Antibody Fv variants against ribonuclease VapC

Target, ribonuclease VapC: MKVLDANFLIDYLNGEPAVERYYEANDGDREVWIAPAPAYAEALVGVGNLPDASVDDAIGALAWTEVYAVDEAVSEEAGYVADEVGAEGPFLDGVDATVAAVGRELDSPVVSADGDLTHDETRKVVEVENYRSPDPKR

Starting Fv, with each chain numbered sequentially: VH: QVQLQESGAGLVKPSETLSLTCGVAGGAMKIVYWSWIRQPPGKGLEWIGEIEASGSTNYNPSLKSRVTISVDTSKSQFSLKLSSVTAADTAVYYCARGSWGVRSPKTFAYWGQGTLVTVSS VL: DIQMTQSPSILSASVGDRVTITCRASQSISSWLAWYQQKPGKAPTLVIYDASKLQSGVPSRFSGTESGTEFTLTISSLQPDDFATYYCQQGLSTPWTFGQGTKLEIK

A model of the two together, with the target as the first chain:
């Protein structure tokens, strides 16, 4: 099971080769791909804000992911994750903290190339794999 | 890397259904679009339609009433059925992988070798 | 549907010649045009994407340019391997449409 950040979803929608390489390297057709609702929303809002882009097409293109609803417990966990990371590391924004909270709740890696999510202090509280790195688990 | 290969009957009688299968090796199946493209002898290329792994399809409006494309991800295969064929449907049939993403142009970087299907007059 | 019109239909040339093939779209397609090379009995191969970008492994003698709805494939110095049929294809909207082709023959 892998938990996707918004930039992974955006890179997929843009045809970014790093997404395909990571997907194939991780037996992607047999894997479960979790898109936390805030990350999914951010990716779709990005499409909606562009002229000549179809939100309906983006929804269809992301059908291989499973959208994960965020409840009160995960929302509170996002606050705890941000507090734990922010002690010595970066201040996670609301979407990043929520993505990390989903990763922790599901005991599953967060897939991200974001500097804050891939930060060493973040990696102490949740497993992170960088899909743009030659060694994602680094 | 990604390899595609068409298979199926090379001869089909008029009014019958043309049926082809494309085997896919060496690549992800679920995150991309799979196309059928045909070429009548000595003529140009015509896009028939596409499918993605959830089963969503787009068909060329000129053929839409006669075309069914399906996918079986467990077998790494997708298929074409073209009903009510005539001599005008005689062509080399290619399967191809279309580029993915909704914010990027469609291109076809990976093609099968093609298979000739003749509709006997 | 977006129509793609190629010219010429047949082009005769010699090794070492500079050649151009033109493709016109029936409406604006931005830079979302691809060029394919096809040899007899083989599938097309992608040569140019985004109107002007070379596909990996394509020789630098191939180039693409655009002006409005008109697109040009240029081969600066023909090699024996370049004699083939060339197709343009628009990638903006379904149905994905191809030009009718240009057959490049040895003179």
């Amino acid at each position: 099971m892998k938990v996707l950040d918004a930039n992974f979803l955006i890179d997929y929608l843009n045809g970014e080769p790093a997404v395909e390489r990571y997907y194939e390297a991780n037996d992607g057709d047999r894997e479960v791909w979790i898109a936390p609702a805030p990350a999914y929303a951010e990716a779709l809002v990005g499409v909606g804000n562009l002229p000549d882009a179809s939100v309906d097409d983006a929804i269809g293109a992301l059908a291989w992911t499973e959208v994960y609803a965020v409840d009160e417990a995960v929302s509170e966990e996002a606050g705890y994750v941000a507090d734990e990371v922010g002690a010595e590391g970066p201040f996670l924004d609301g979407v990043d903290a929520t993505v990390a909270a989903v990763g922790r709740e599901l005991d599953s890696p967060v897939v991200s190339a974001d500097g804050d999510l891939t930060h060493d202090e973040t990696r102490k509280v949740v497993e992170v794999e960088n899909y743009r790195s030659p060694d994602p688990k680094r | 890397q990604v390899q595609l290969q068409e298979s199926g009957a090379g001869l089909v009688k008029p009014s019958e259904t043309l049926s082809l299968t494309c085997g896919v090796a060496g690549g992800a199946m679920k995150i991309v679009y799979w196309s059928w493209i045909r070429q009548p002898p000595g003529k140009g290329l015509e896009w028939i339609g596409e499918i993605e792994a959830s089963g969503s399809t787009n068909y060329n409006p000129s053929l839409k009433s006669r075309v069914t494309i399906s996918v079986d991800t467990s077998k790494s295969q997708f298929s074409l059925k073209l009903s009510s064929v005539t001599a005008a449907d005689t062509a080399v049939y290619y399967c191809a992988r279309g580029s993915w993403g909704v914010r990027s142009p469609k291109t076809f970087a990976y093609w099968g070798q093609g298979t000739l299907v003749t509709v006997s007059s | 549907d977006i129509q793609m019109t190629q010219s010429p239909s047949i082009l005769s040339a010699s090794v070492g010649d500079r050649v151009t093939i033109t493709c016109r779209a029936s409406q604006s397609i931005s830079s979302w045009l691809a060029w394919y090379q096809q040899k007899p009995g083989k599938a097309p191969t992608l040569v140019i994407y985004d109107a002007s970008k070379l596909q990996s492994g394509v020789p630098s003698r191939f180039s693409g340019t655009e002006s409005g709805t008109e697109f040009t494939l240029t081969i600066s110095s023909l090699q024996p391997d370049d004699f083939a049929t060339y197709y343009c294809q628009q990638g903006l909207s379904t149905p994905w449409t191809f030009g009718q082709g240009t057959k490049l023959e040895i003179k």

All structures and binding effects described here are computed, and none has been measured.

The heavy-chain W100F variant, modelled in complex with the target, appears to bind more strongly than the starting design. In CDR-H3, F100 lies against the same target residues as the tryptophan does: Y12, G15, E16 and E20. The contacts alone do not explain the gain, though the smaller ring may fit this patch more easily. W100F is kept, and this variant becomes the reference, the best design so far and the one on which further mutations are made.

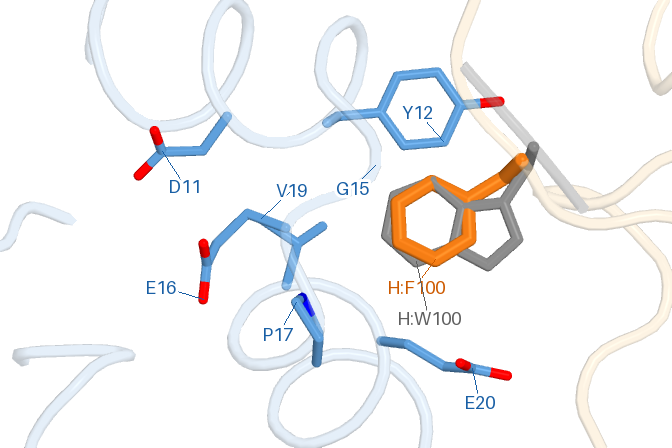
Heavy-chain W100F, with the old side chain in gray, the new one in orange, and target residues including Y12, G15, E16 and E20 in blue. These views use one predicted model apiece and draw its polar contacts as dashes; the text follows the consensus of the predictions, so the two can differ.

In models of the complex, the heavy-chain I31M variant binds far less favorably than the reference. I31, in CDR-H1, nestles among target Y12, E20, Y23 and W64, and its backbone hydrogen-bonds to Y12. With methionine there is no reliable binding pose. This largely aromatic site may need a compact, branched side chain more than a long, flexible one.

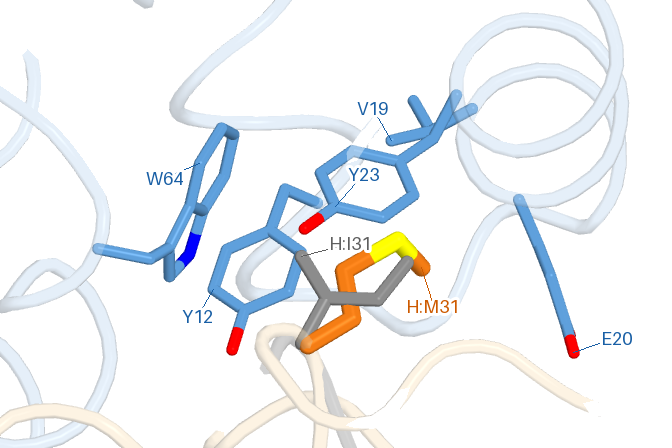
Heavy-chain I31M with target Y12, E20, Y23 and W64.

For heavy-chain K30V, the predicted consequence for complex formation is a large loss. K30 in CDR-H1 rests against target D29 and makes two hydrogen bonds with it, one from its own backbone and one to the backbone of D29. Valine keeps the first and adds contact with target W64, but loses the second, which may account for the drop. Elsewhere, heavy-chain R97 gains a salt bridge to target E24, and heavy-chain I31 loses contact with target E20.

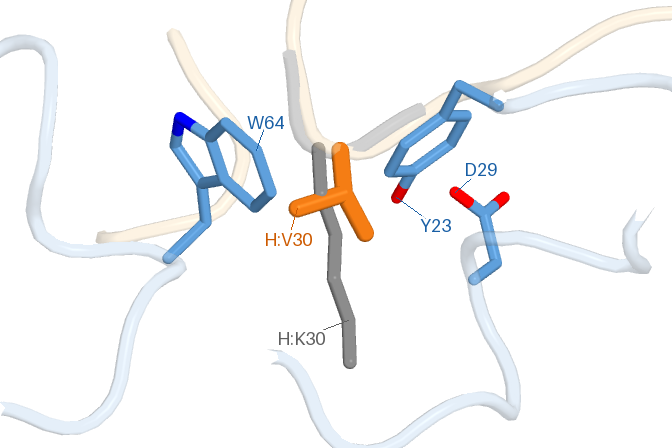
Heavy-chain K30V with target Y23, D29 and W64.

With heavy-chain M29H, computed target engagement is reduced relative to the reference. M29 in CDR-H1 meets target D29 only through a backbone hydrogen bond. Histidine retains it, adds another and presses against D29, while heavy-chain S54 reaches target G60 and heavy-chain I31 loses contact with target E20. The added contacts bring no net benefit, and the cause of the decline is unclear.

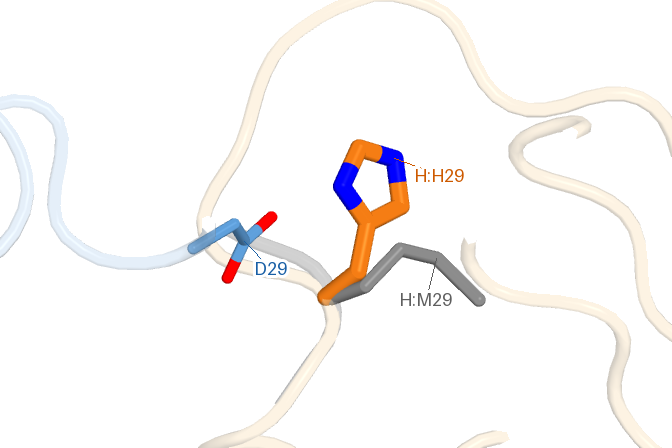
Heavy-chain M29H beside target D29.

Modelled with the target, the heavy-chain F100P variant seems a weaker binder than the reference. The phenyl ring covers target Y12, G15, E16 and E20, whereas proline only grazes Y12, G15 and E20. Since both phenylalanine and tryptophan span this patch, proline is probably too small to do so, and it also restricts the CDR-H3 backbone.

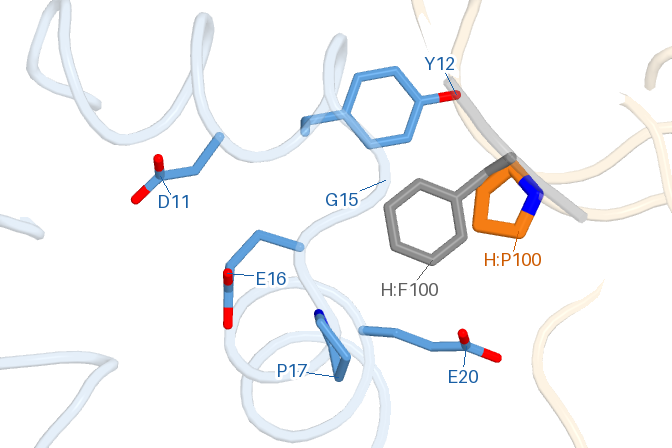
Heavy-chain F100P with target Y12, G15, E16 and E20.

The heavy-chain S104P variant is predicted to bind much less favorably than the reference. S104 in CDR-H3 only brushes target N14 and G15, yet the proline variant cannot be placed on the target with confidence. Such light contacts do not explain the loss. Proline's ring may instead distort the neighboring backbone at heavy-chain positions 102 and 103, which hydrogen-bonds to target L13.

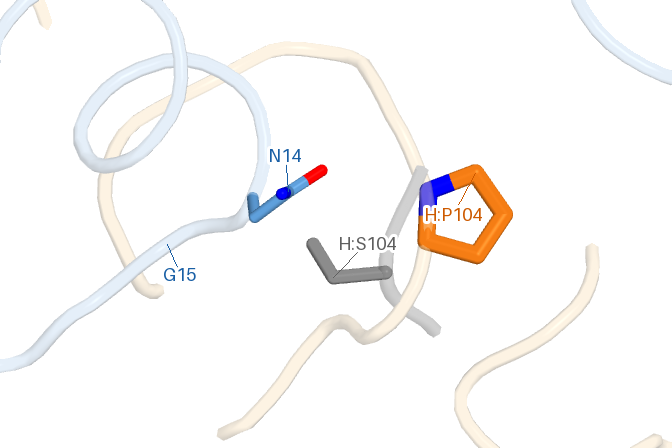
Heavy-chain S104P beside target N14 and G15.

Heavy-chain R103Q makes essentially no difference to predicted complex formation. In the reference, R103 of CDR-H3 hydrogen-bonds to target N14, leans on L50 and makes a backbone-to-backbone hydrogen bond with L13. Glutamine keeps only the backbone bond, which suggests that the arginine side chain contributes little on balance. The mutation is not carried forward.

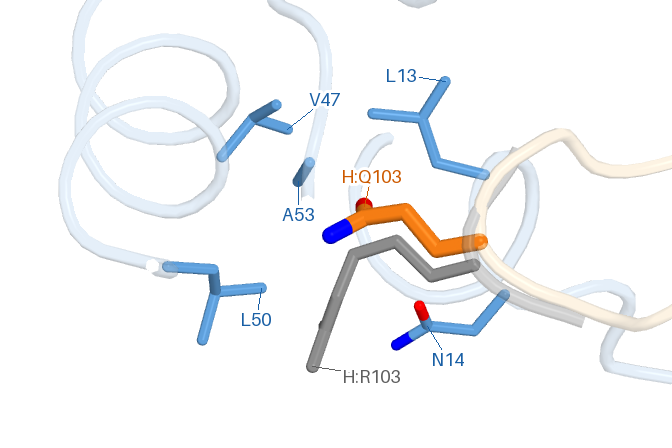
Heavy-chain R103Q with target L13, N14 and L50.

Heavy-chain G101Y sharply reduces modelled engagement of the target. G101 in CDR-H3 lies just within reach of target Y12, L13 and G15, and the tyrosine variant has no dependable pose. There may be no room for a ring where the loop passes the target, or the loop may need backbone angles that glycine adopts most easily.

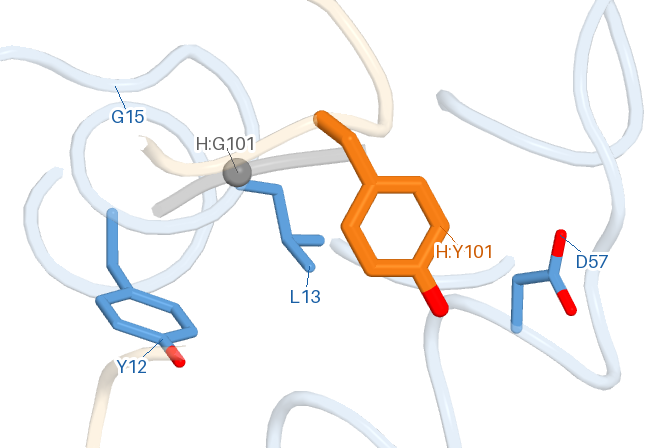
Heavy-chain G101Y laid onto the earlier design's pose, with target Y12, L13, G15 and D57.

The heavy-chain A28R variant, modelled in the complex, looks like a far weaker binder. A28 in CDR-H1 sits against target Y23 and E24, with a backbone hydrogen bond to E24. Arginine contacts both and forms salt bridges with target E20 and E24, while heavy-chain F100 picks up target V19, but the backbone bond is gone. Exposed salt bridges often yield little net energy, and here they may fail to repay the loss of alanine's close fit.

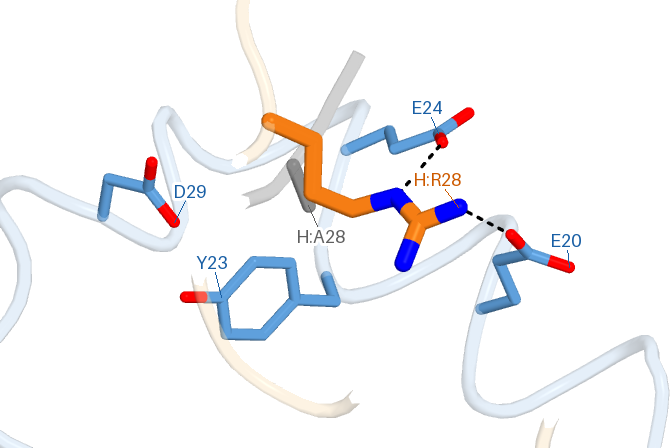
Heavy-chain A28R with target E20, Y23 and E24.

In the calculations, the heavy-chain R97G variant binds far less favorably than the reference. R97, at the base of CDR-H3, forms a salt bridge with target E20. Glycine removes the side chain, and no convincing complex results. The missing charge pair is a likely cause, although a looser loop base could also contribute.

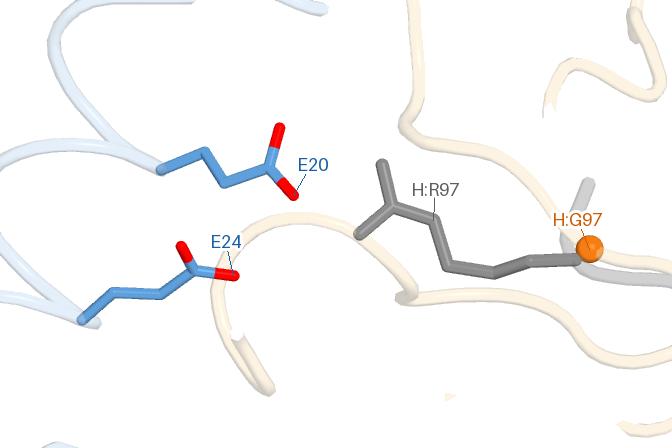
Heavy-chain R97G laid onto the earlier design's pose, with target E20 and E24.

The expected effect of heavy-chain I31K on complex formation is a large loss. Isoleucine fills the space among target Y12, E20, Y23 and W64, but the lysine variant finds no well-defined position on the target. Although lysine could in principle pair with E20, it is long and unbranched like methionine, and its charge is probably costly to bury among the rings.

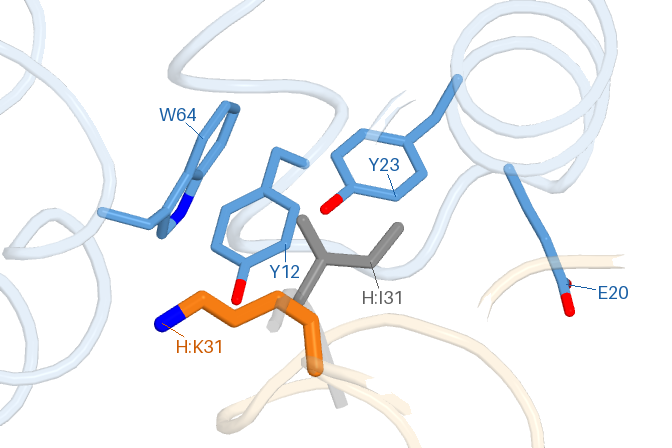
Heavy-chain I31K with target Y12, E20, Y23 and W64.

With heavy-chain M29D, predicted engagement falls far below that of the reference. The methionine's backbone hydrogen-bonds to target D29, and with aspartate in its place the model gives no trustworthy pose. Repulsion between the new carboxylate and the target's aspartate is plausible. Because histidine also does worse here, methionine may additionally help shape CDR-H1.

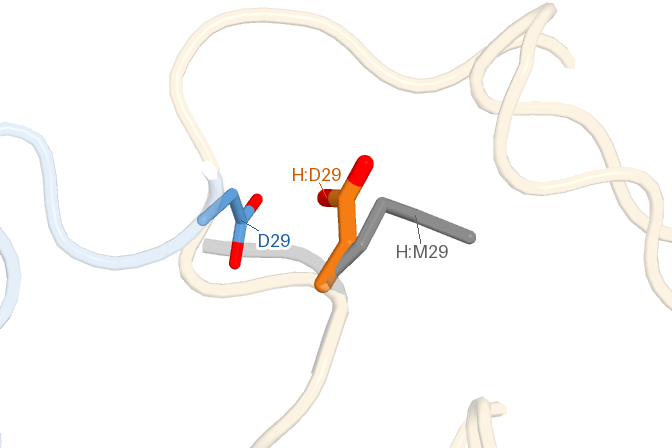
Heavy-chain M29D beside target D29.

Modelled in complex with the target, the heavy-chain R103L variant appears to be a stronger binder. Leucine preserves the backbone bond to target L13 and trades arginine's hydrogen bond to N14 and contact with L50 for packing against L13, N14 and V47. Next door, heavy-chain V102 shifts from target L13, D57 and A58 to A61. Given that glutamine changes little, the benefit probably comes from matching a nonpolar side chain to a mostly nonpolar patch. R103L joins W100F in the reference.

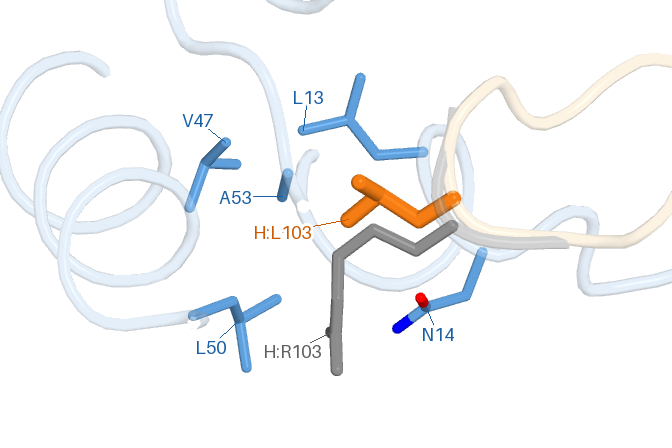
Heavy-chain R103L with target L13, N14, V47 and L50.

The heavy-chain L103D variant is computed to bind much less favorably than this reference. Where leucine settles against target L13, N14 and V47, aspartate leaves the complex without a reliable pose. Arginine and glutamine can extend their polar ends toward solvent, whereas the short aspartate would presumably hold its charge against the hydrophobic surface.

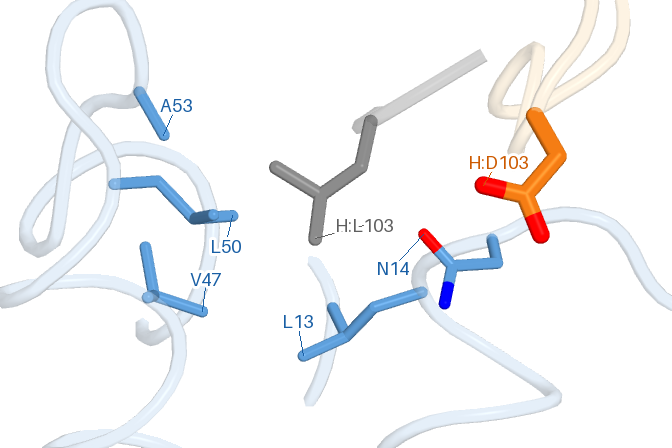
Heavy-chain L103D laid onto the earlier design's pose, with target L13, N14, V47 and L50.

Heavy-chain I31L brings a large predicted loss in complex formation. Leucine still touches target Y12, Y23 and W64, but lacks isoleucine's backbone hydrogen bond to Y12 and its contact with E20. Heavy-chain L103 also loses target V47. As the two side chains are isomers, hydrophobicity alone seems insufficient. Branching at the beta carbon, which leucine, methionine and lysine all lack, may be what positions the backbone for that bond.

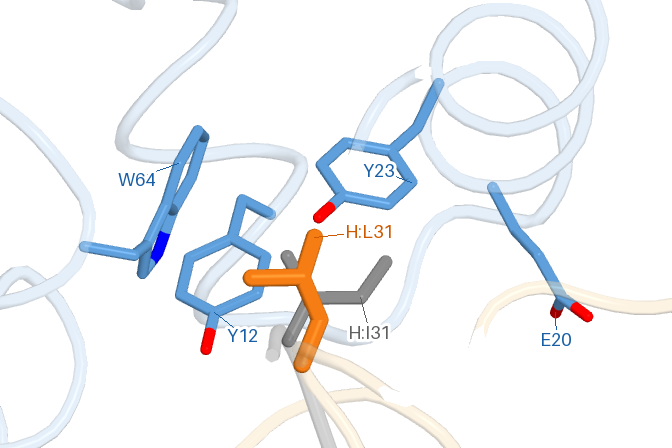
Heavy-chain I31L with target Y12, E20, Y23 and W64.

Heavy-chain E52Q improves modelled target engagement relative to the reference. E52 in CDR-H2 hardly reaches target G60. Glutamine hydrogen-bonds to target Y12 and to the backbone of A61, and also rests against A61, while heavy-chain I31 loses contact with target E20. The amide can donate hydrogen bonds, which a carboxylate cannot, and removing a negative charge probably helps near this acidic surface. E52Q is added to the reference.

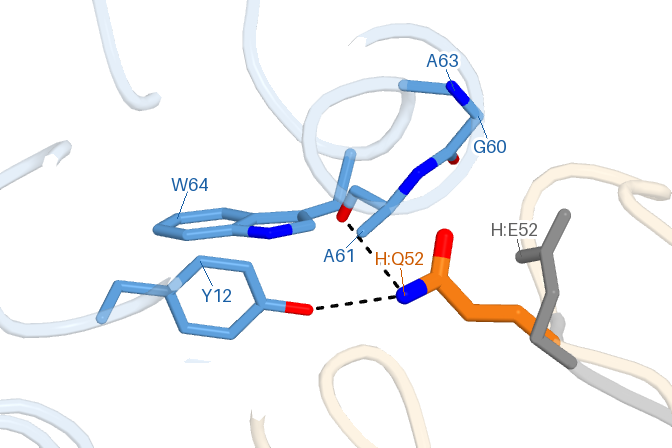
Heavy-chain E52Q with target Y12, G60 and A61.

The heavy-chain V32Y variant, modelled with the target, appears to be a far stronger binder than the reference. V32 in CDR-H1 makes no consistent target contact, whereas tyrosine lies against target E20 and hydrogen-bonds to both E20 and E24. Its longer reach and hydroxyl group probably account for the gain. Elsewhere, heavy-chain Q52 exchanges its bond to target Y12 for one to the backbone of G60, and heavy-chain V102 regains packing against target L13. Heavy-chain A28 and Y33 lose their packing against target E24 and A61, respectively. V32Y is kept.

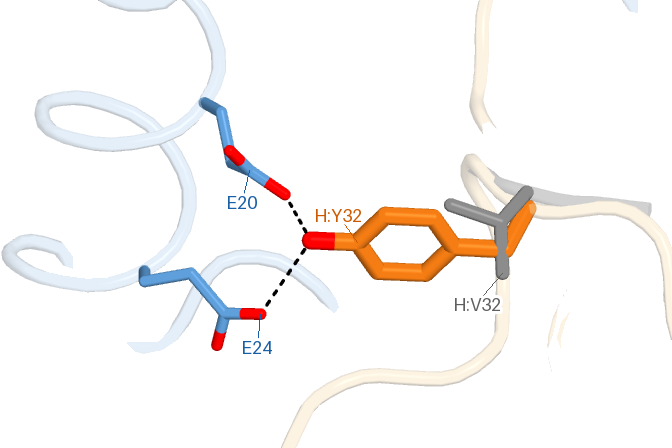
Heavy-chain V32Y with target E20 and E24.

The best design overall carries heavy-chain V32Y, E52Q, W100F and R103L. It is predicted to bind far better than the starting Fv, and its interface is modelled with confidence.

Final Fv: VH: QVQLQESGAGLVKPSETLSLTCGVAGGAMKIYYWSWIRQPPGKGLEWIGEIQASGSTNYNPSLKSRVTISVDTSKSQFSLKLSSVTAADTAVYYCARGSFGVLSPKTFAYWGQGTLVTVSS VL: DIQMTQSPSILSASVGDRVTITCRASQSISSWLAWYQQKPGKAPTLVIYDASKLQSGVPSRFSGTESGTEFTLTISSLQPDDFATYYCQQGLSTPWTFGQGTKLEIK

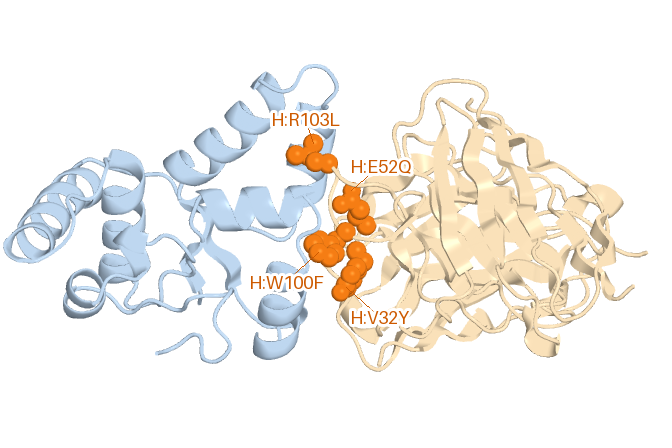
The whole final complex, with the target in pale blue, the Fv in pale orange and the side chains that differ from the start as orange spheres.

The predictions favor an interface carried by heavy-chain CDR-H1 and CDR-H3, with support from CDR-H2. No light-chain residue features among the contacts, and none is varied. The acidic helix face at target E20 and E24 is best met by a tyrosine donating hydrogen bonds from heavy-chain position 32 and an arginine at 97. Heavy-chain position 31 favors isoleucine against target Y12, Y23 and W64. Beside it, a small A28, together with M29 and K30, goes with a run of hydrogen bonds from the heavy-chain backbone to target E24 and D29.

In CDR-H3, the models prefer phenylalanine at 100 over the patch around target Y12 and G15, glycine at 101, and leucine at 103 near target L13, V47 and L50. The backbones of heavy-chain V102 and L103 both bond to target L13. At heavy-chain position 52, a neutral amide suits the target backbone around G60 and A61 better than an acid does.

The predictions argue against acidic residues at heavy-chain positions 29, 52 and 103, proline at 100 or 104, bulky replacements at 28 or 101, and removal of the basic side chains at 30 or 97. Even conservative substitutes for heavy-chain I31 fare poorly. Extra contacts are no guarantee of better predicted binding, especially when they come at the expense of a hydrogen bond involving the backbone.